The binder covers a surface near the C-terminus of 4a-hydroxytetrahydrobiopterin dehydratase, where a proline-containing helical segment leads into a tail rich in lysine, glutamate and serine. The binder is a 93-residue miniprotein. All structures and effects on binding described here are computed predictions, not laboratory measurements.

Target sequence: MSDSTACPYVPPSKRDSSGNCVPCESLDPSSLMSTPNLEAAVNSECPLWKIKFDSGFNRLSREYTAKNFLTAMKSLNDIGEICESRSHHADLHLTSYRNVEIVVYTHSVKGVTRNDVELCKKLDEEVKVGYSPKWLKEHPEAVGTEAPKAPPKESSA

Starting binder sequence: GKFELVEIPRRIFVVLDMRNEEDKRYMYRIRRLIIRYLRRRGIRFSVRFYEIKDDDDEGEERVLIISIRLYDDDEEAQRRLARFIRRLLRRLQ

The two are predicted to dock like this:
């Protein structure tokens, strides 16, 4: 397969040693995830993200409130570095000095592809956010992405 | 401290605004009772305890969170666990 295939489903053998997707020059509309498939993927793989339908297509959105302006800016810089290293950009919104929204979709096909879900997963794995404690109390599902201390884990095993 | 219980599929969170160190001991006891409940029933789980501090804020806000993950997709078992936790929270307050 030539380098122009723009492999739309980036298999593991097509990732560099850092796990980044090889950039695809174009994806066709068949790479769009259906809404039911996208819902299943988000719920199982990146549940901090919401599907938002706007202007005729789906987008993935994650929102949070940081402790303060500088903490919000730090999280956006970290997100931006990951996006740049993967050649896969997100829309980044900072409002009210510490409210963040990250929006992910593929512009060329106007919708969400598997690559977008993989970016969201990578962002959740790599970016630790200094959340507002009040916000985190209201959204405890985000606690695994809170800035560092790995608490003791107890399990059935 | 006001307790909140939050559920999503296969996850339960017990959330408390920490007023004092006694609240922290209270949450440790709640965690122990939840773990015992789950082990007695052979439910596959993991539990983590978080203390959230805001070192950069003018106020000292502390939030305690027990994060429970159930590995089996058993909605009825999750509902029963949630009922147990709510009863436990009422009795220990």
């Amino acid at each position: 397969m030539s380098d122009s295939t723009a492999c739309p489903y980036v298999p593991p053998s097509k990732r560099d040693s850092s796990g980044n997707c090889v950039p695809c020059e174009s994806l066709d509309p068949s790479s769009l995830m259906s809404t039911p498939n996208l819902e299943a993927a988000v719920n199982s793989e990146c549940p901090l993200w919401k599907i938002k339908f706007d202007s005729g297509f789906n987008r993935l959105s994650r929102e949070y409130t940081a402790k303060n302006f500088l903490t919000a800016m730090k999280s956006l810089n970290d997100i931006g570095e990951i996006c740049e290293s993967r050649s896969h950009h997100a829309d980044l919104h900072l409002t009210s000095y510490r409210n963040v929204e990250i929006v992910v979709y593929t512009h060329s096909v106007k919708g969400v592809t598997r690559n977008d879900v993989e970016l969201c997963k990578k962002l959740d794995e790599e970016v630790k956010v200094g959340y507002s404690p009040k916000w985190l109390k209201e959204h405890p599902e985000a606690v695994g992405t809170e800035a560092p201390k790995a608490p003791p884990k107890e399990s059935s095993a | 401290g006001k307790f909140e219980l939050v559920e999503i599929p296969r996850r339960i969170f017990v959330v408390l605004d920490m007023r004092n160190e006694e609240d922290k001991r209270y949450m440790y006891r709640i965690r122990r009772l939840i773990i015992r409940y789950l082990r007695r029933r052979g439910i596959r789980f993991s539990v983590r305890f978080y203390e959230i501090k805001d070192d950069d804020d003018e106020g000292e806000e502390r939030v305690l969170i027990i994060s429970i993950r159930l590995y089996d997709d058993d909605e009825e078992a999750q509902r029963r666990l949630a009922r147990f936790i709510r009863r436990l929270l009422r009795r220990l307050q």

Residues belong to the binder unless labelled as the target's. At the start, sheet residues V6, F13, V15 and I65 surround target P140, D17 forms a salt bridge with target K137, and strand 3 pairs with the backbone of the target's tail. Each candidate is made from, and compared with, the parent sequence, meaning the best design so far.

## Candidate 1: F13V

F13, on strand 2, rests against target P140 and E141. The model estimates that F13V greatly diminishes binding, and the change is dropped. No reliable complex is predicted. Valine probably lacks the reach and broad face with which an aromatic ring covers a proline.

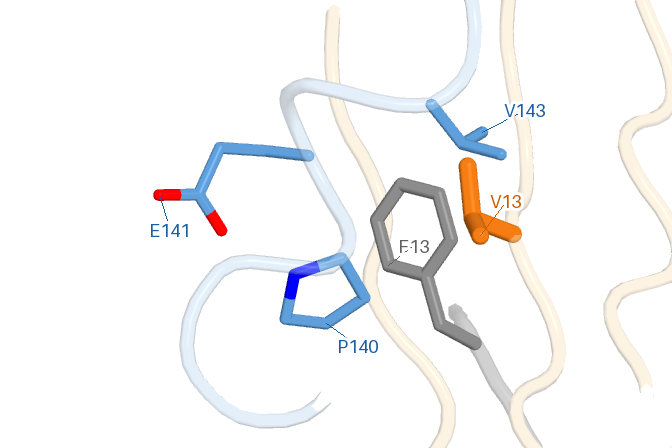
F13V beside target P140, E141 and V143, with the old side chain gray, the new one orange and target residues blue. Here and below, any dashes link polar atoms that lie close in one sampled model; only those that persist from model to model count as bonds in the text.

## Candidate 2: R48Y and D54E

R48, on strand 3, lies against the like-charged target K153, while loop residue D54 touches target K67 and P133. The predicted verdict on R48Y with D54E is strongly destabilizing for binding, so the parent sequence stays. The binder's placement becomes uncertain, leaving no contacts to show which change is responsible.

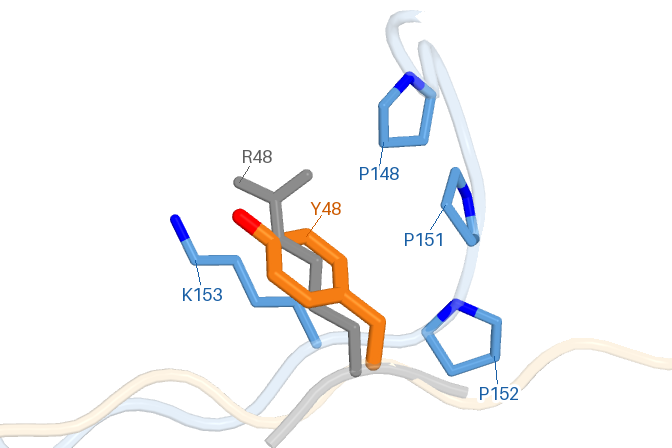
R48Y with target P148, P151, P152 and K153.

## Candidate 3: F13V and I52V

F13 covers target P140 and E141, and I52, on strand 3, meets target L136. Changing both to valine likely makes a much looser binder, and neither change is kept. The model finds no dependable pose. Since F13V alone behaves similarly, the result says little about I52V.

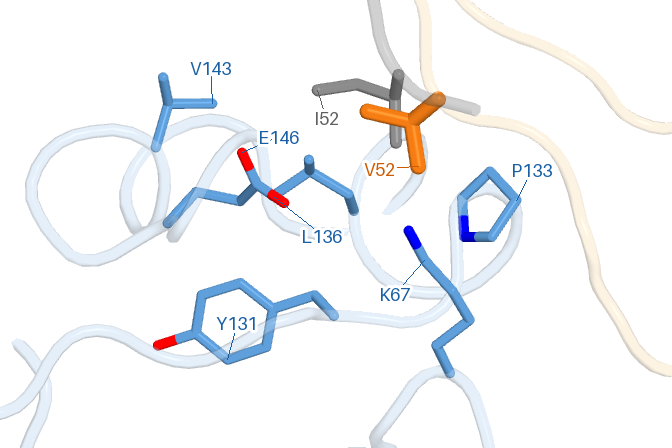
I52V among target residues including P133, L136 and E146.

## Candidate 4: V15F and R19E

V15, on strand 2, contacts target K137 and P140, whereas loop residue R19 has no lasting target contact. The V15F/R19E candidate is expected to bind far less tightly than the parent sequence and is set aside. Its binding geometry is unresolved. Phenylalanine may crowd the target helix, although the charge reversal could also contribute.

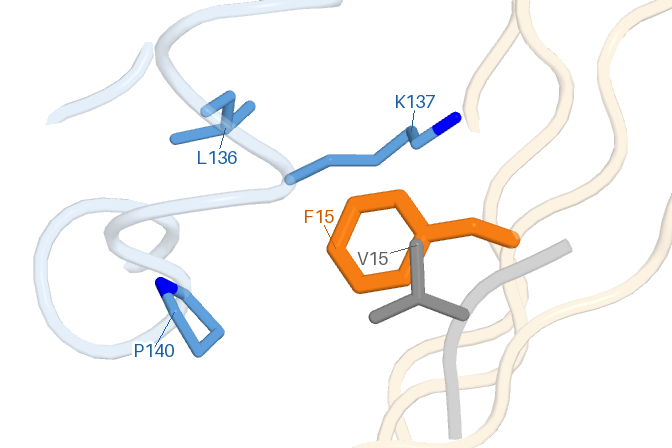
V15F with target L136, K137 and P140.

## Candidate 5: V6T and Y50L

V6, on strand 1, touches target P140, and Y50, on strand 3, lies against target V143 and P151. The V6T/Y50L candidate is predicted to bind less avidly, so the parent sequence stands. No trustworthy pose emerges. A hydroxyl added beside one proline, a ring removed from beside the other, or both could be responsible.

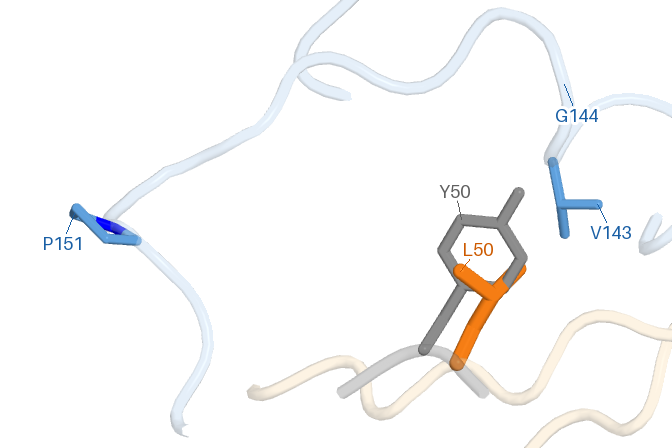
Y50L with target V143, G144 and P151.

## Candidate 6: F13V and I35V

F13 sits on target P140 and E141, and I35, on helix 1, contacts target E154. The model estimates that F13V with I35V sharply reduces binding, and the pair is discarded. The binder cannot be placed reliably. Losing the F13 ring is probably sufficient explanation, which masks any effect of I35V.

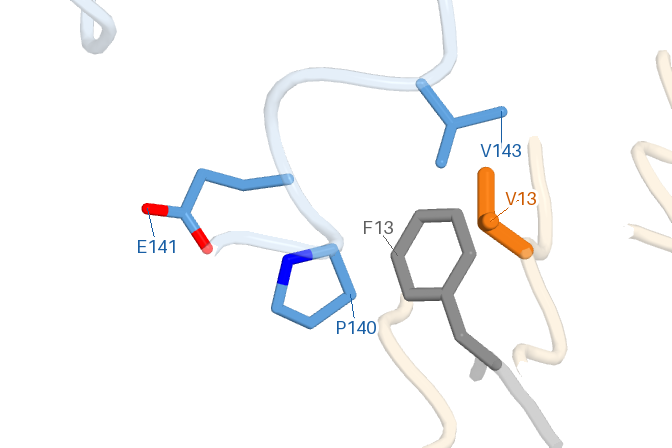
F13V with target P140, E141 and V143.

## Candidate 7: F13L and Y50S

F13 meets target P140 and E141, while Y50 meets target V143 and P151. The computed verdict on F13L with Y50S is strongly destabilizing for binding, and the parent sequence is retained. The complex is poorly defined. Both changes remove a ring from a target proline, a plausible cost that cannot be divided between them.

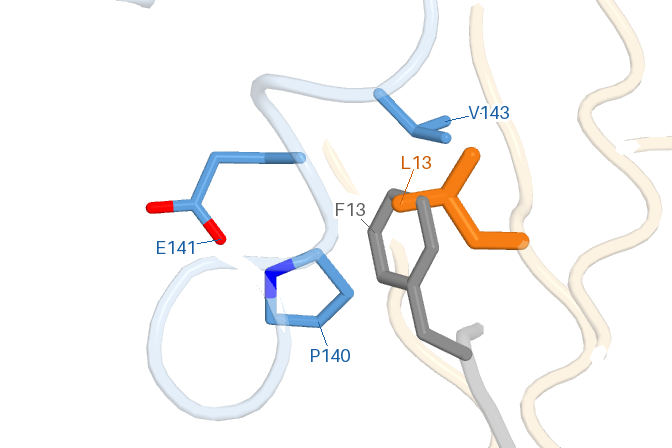
F13L with target P140, E141 and V143.

## Candidate 8: R31F and R32D

Neither R31 nor R32, both on helix 1, contacts the target consistently. R31F with R32D is predicted to make a tighter binder, which becomes the parent sequence.

F31 now lies against target K153, while D32 has no steady partner. Y28 also gains contact with target K153, and F13 with target V143. I35 shifts from target E154 to target S155, S46 loses its packing against target S155, and F45 loses a backbone hydrogen bond to target S156. The ring probably shelters the lysine's hydrocarbon chain, and removing two arginines may ease repulsion, but these effects are not separated.

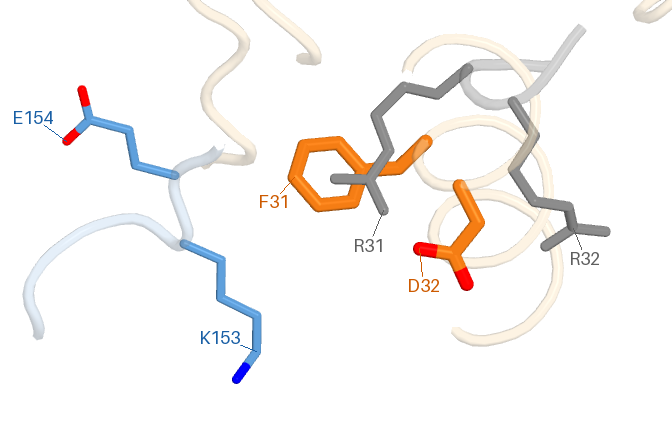
R31F and R32D with target K153 and E154.

## Candidate 9: N20S

N20 occupies a loop and makes no persistent target contact. The N20S candidate is expected to bind about as well as the parent sequence and is not adopted. S20 also lacks a partner, which may explain the indifference. Elsewhere, D54 gains contact with target K67 and E61 with target P133, while D56 loses a hydrogen bond to target N68.

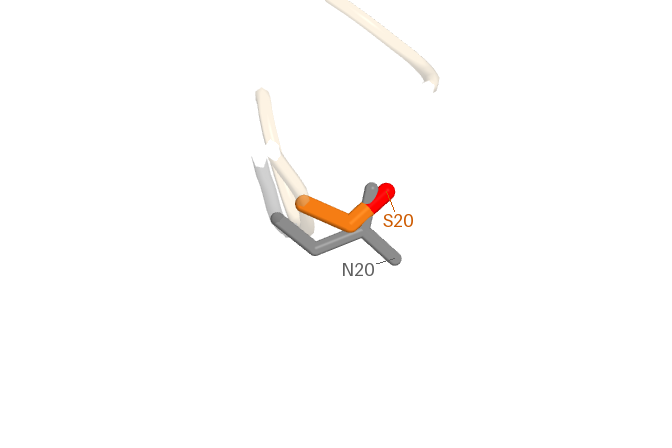
N20S, with no target residue near enough to be drawn.

## Candidate 10: F13V and V47A

F13 now spans target P140, E141 and V143, and V47, on strand 3, shares a backbone hydrogen bond with target S155. The F13V/V47A candidate is predicted to bind far less avidly and is dropped. No credible pose is obtained. The F13 ring probably still matters, although alanine's lower preference for strands could add to the loss.

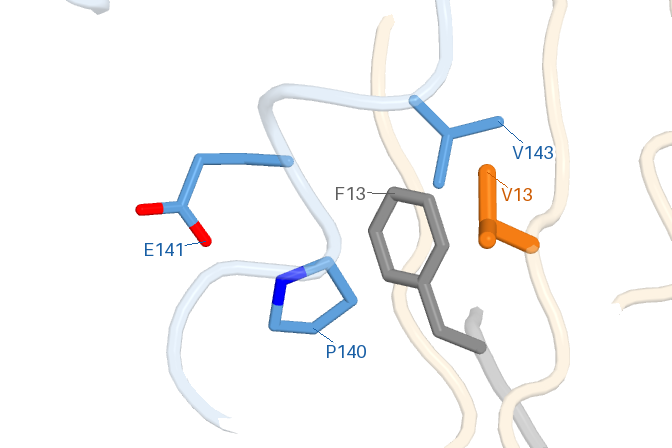
F13V next to target P140, E141 and V143.

## Candidate 11: F13H, R39E and F45V

F13 covers target P140, E141 and V143, and R39, on helix 1, hydrogen-bonds to target S155. F45, on strand 3, lies along target S155, S156 and A157, pairing with the backbone of the last. The model estimates that the three changes greatly diminish binding, and none is kept. The pose is too uncertain to assign a cause. Histidine's polarity, glutamate's inability to donate arginine's hydrogen bond and valine's smaller surface could each contribute.

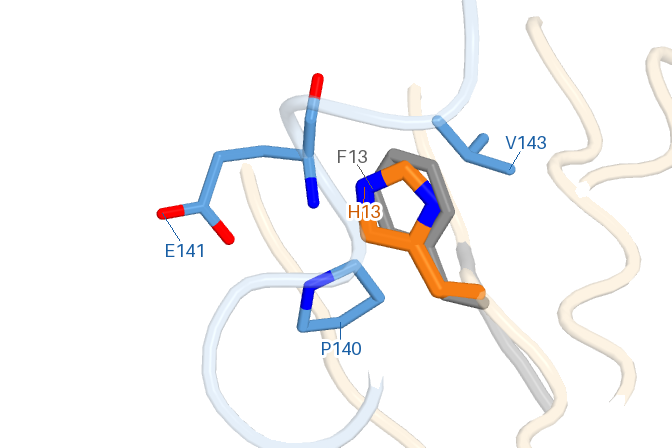
F13H laid onto the parent sequence's pose, with target P140, E141 and V143.

## Candidate 12: I8L and S46T

I8, on strand 1, has no regular target contact, and S46, on strand 3, only grazes target E154, S155 and S156. The predicted verdict on I8L with S46T is stabilizing for binding, and both changes enter the parent sequence. L8 reaches target E141, while T46 rests on target E154 and hydrogen-bonds to target S156. Threonine keeps a hydroxyl, adds a methyl group and favors strands, so it may steady the pairing with the tail. L8 may also contribute.

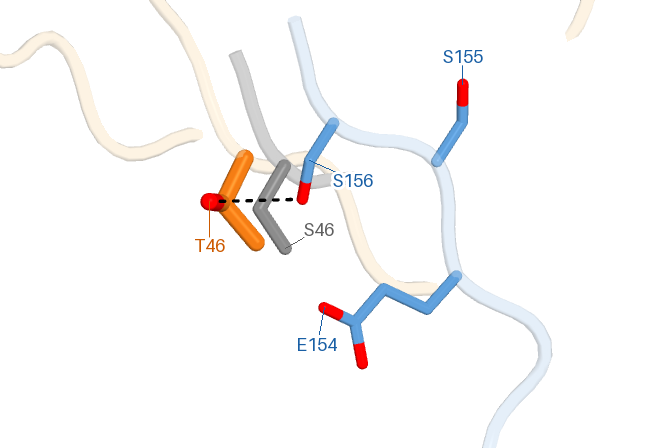
S46T with target E154, S155 and S156.

## Candidate 13: Y28D

Y28, on helix 1, leans on target K153. Y28D is predicted to make a tighter binder and is carried forward. D28 forms a salt bridge with that lysine, while F31 gains contact with target E154 and F49 with target K153. As the only change, Y28D accounts for the gain, probably by supplying an opposite charge while nearby phenylalanines cover the lysine's hydrocarbon portion.

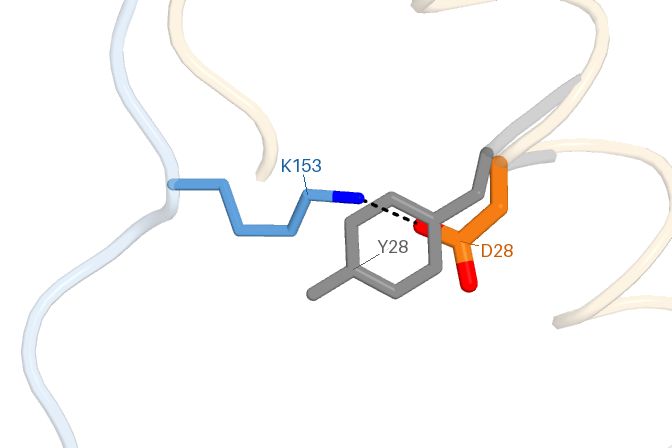
Y28D with target K153.

## Candidate 14: R11Q and G59E

R11, on strand 2, and G59, in a loop, both lack sustained target contacts. The R11Q/G59E candidate is expected to bind about as well as the parent sequence, which stays in place. Neither new residue engages the target, and D55 loses a salt bridge with target K149. Simply making the binder more negative appears insufficient.

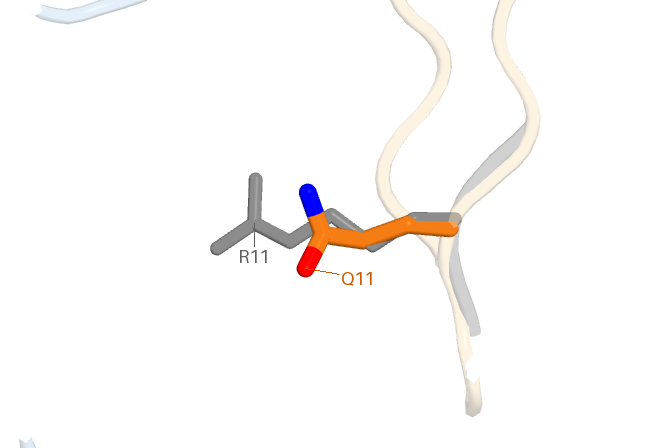
R11Q, with no target residue near enough to be drawn.

## Candidate 15: I35V, I52V and K53E

I35 touches target S155, I52 sits among target P133, L136 and E146, and K53, on strand 3, makes a backbone hydrogen bond to target K67. The candidate with all three changes is predicted to bind more avidly and becomes the parent sequence.

Both valines preserve the isoleucines' contacts, and E53 keeps the hydrogen bond while adding a salt bridge with target K149. In addition, D32 pairs with target K153, F31 reaches target S155, and R39 hydrogen-bonds to the backbone of target S156. The new charge pairs are a plausible explanation, though no change is isolated. Tolerance of both valines here supports F13V as the main liability in candidates 3 and 6.

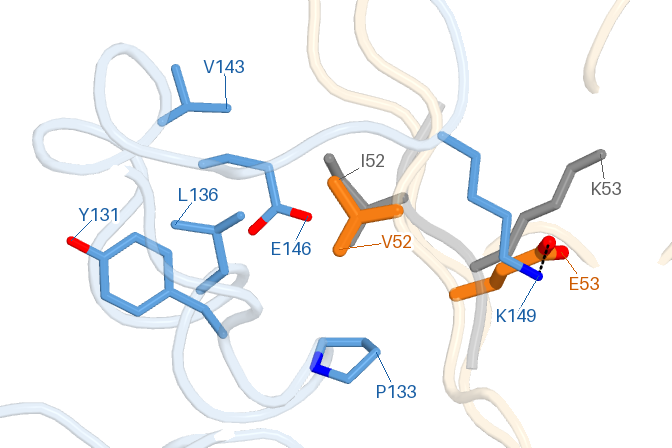
I52V and K53E among target residues including P133, L136, E146 and K149.

## Candidate 16: V52D

V52 nestles against target P133, L136 and E146. The model estimates that V52D diminishes binding, so valine stays. D52 forms a salt bridge with target K67, but gives up the packing and lies near the like-charged target E146. Those costs probably outweigh the added attraction.

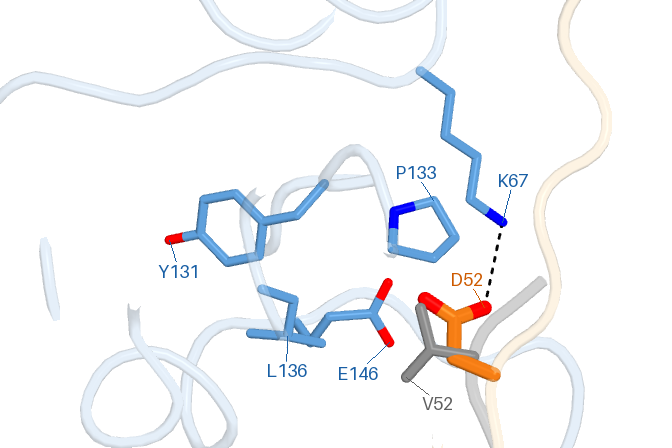
V52D with target K67, Y131, P133, L136 and E146.

## Candidate 17: V6S and S67D

V6 contacts target P140, and S67, on strand 4, just brushes target V143. The computed verdict on V6S with S67D is neutral for binding, and the parent sequence is unchanged. S6 retains only marginal contact with target P140, while D67 settles against target V143. The two effects may cancel, or both may be small.

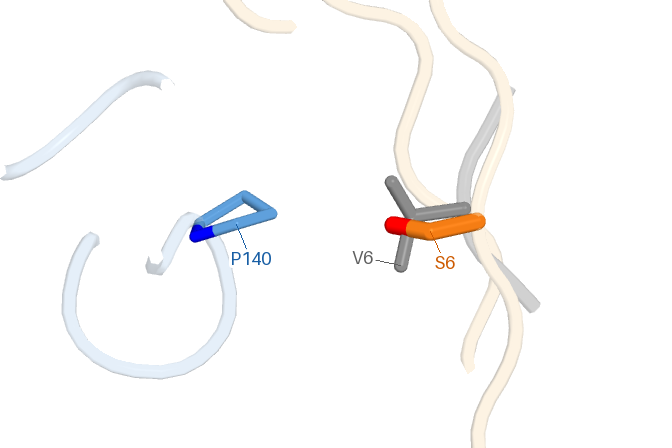
V6S with target P140.

## Candidate 18: V15F and R39K

V15 touches target K137 and P140, and R39 hydrogen-bonds to target S155 and the backbone of target S156. V15F with R39K is predicted to make a much looser binder, and the pair is rejected.

F15 keeps the same neighbors, but K39 loses both hydrogen bonds and only skims target S155 and A157. Although L8 gains contact with target E141, F13 loses it, D17 no longer packs against target K137, and E53 loses its hydrogen bond to target K67. Together with candidate 4, this suggests that a bulky residue at binder position 15 displaces the sheet, but V15F is never tested alone.

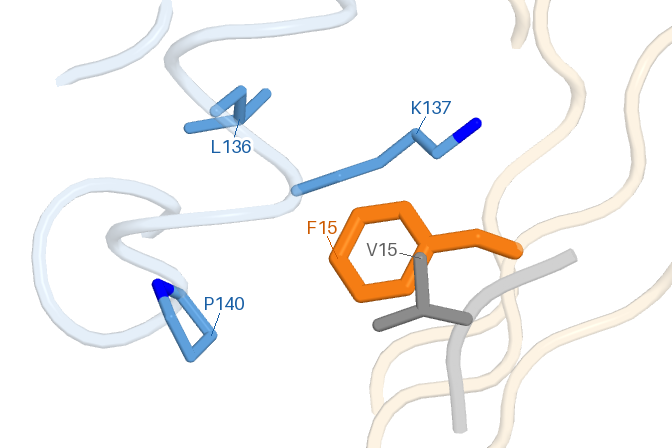
V15F beside target L136, K137 and P140.

## Final design and target preferences

The best design is candidate 15, which carries I8L, Y28D, R31F, R32D, I35V, S46T, I52V and K53E. It is predicted to bind far better than the starting design, and its interface is modelled with confidence.

Final binder sequence: GKFELVELPRRIFVVLDMRNEEDKRYMDRIFDLIVRYLRRRGIRFTVRFYEVEDDDDEGEERVLIISIRLYDDDEEAQRRLARFIRRLLRRLQ

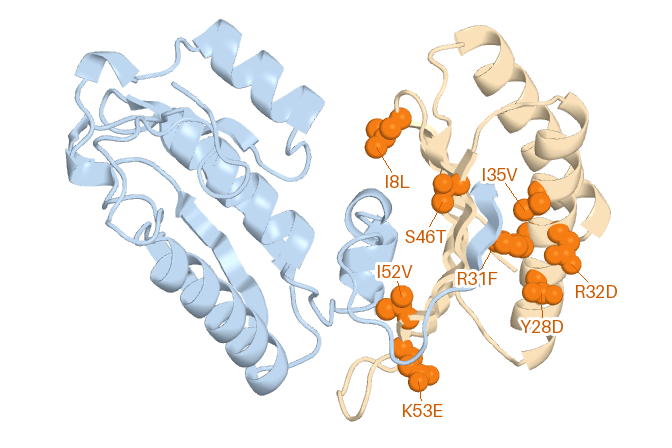
The whole final complex, with the target pale blue, the binder pale orange and side chains that differ from the start as orange spheres.

Against the target's helical segment, the predictions favor a nonpolar sheet face built from F13, V15, Y50, V52, V63 and I65. The most direct evidence supports phenylalanine over valine at position 13 and valine over aspartate at 52. A compact residue at 15 and an aromatic one at 50 also appear preferable, though only combined changes test them.

Along the target's tail, the predictions favor backbone pairing through F45, V47 and F49, supported by hydrogen bonds from T46 and R39 and by the ring of F31. They also favor acidic side chains facing lysines: D28 and D32 at target K153, E53 and D55 at target K149, and D17 at target K137. Of these acids, only D28 is tested alone.

The modelled results argue against replacing F13, against placing an acid at position 52 beside target E146, and probably against enlarging V15. Negative charge added away from a target partner brings no predicted benefit.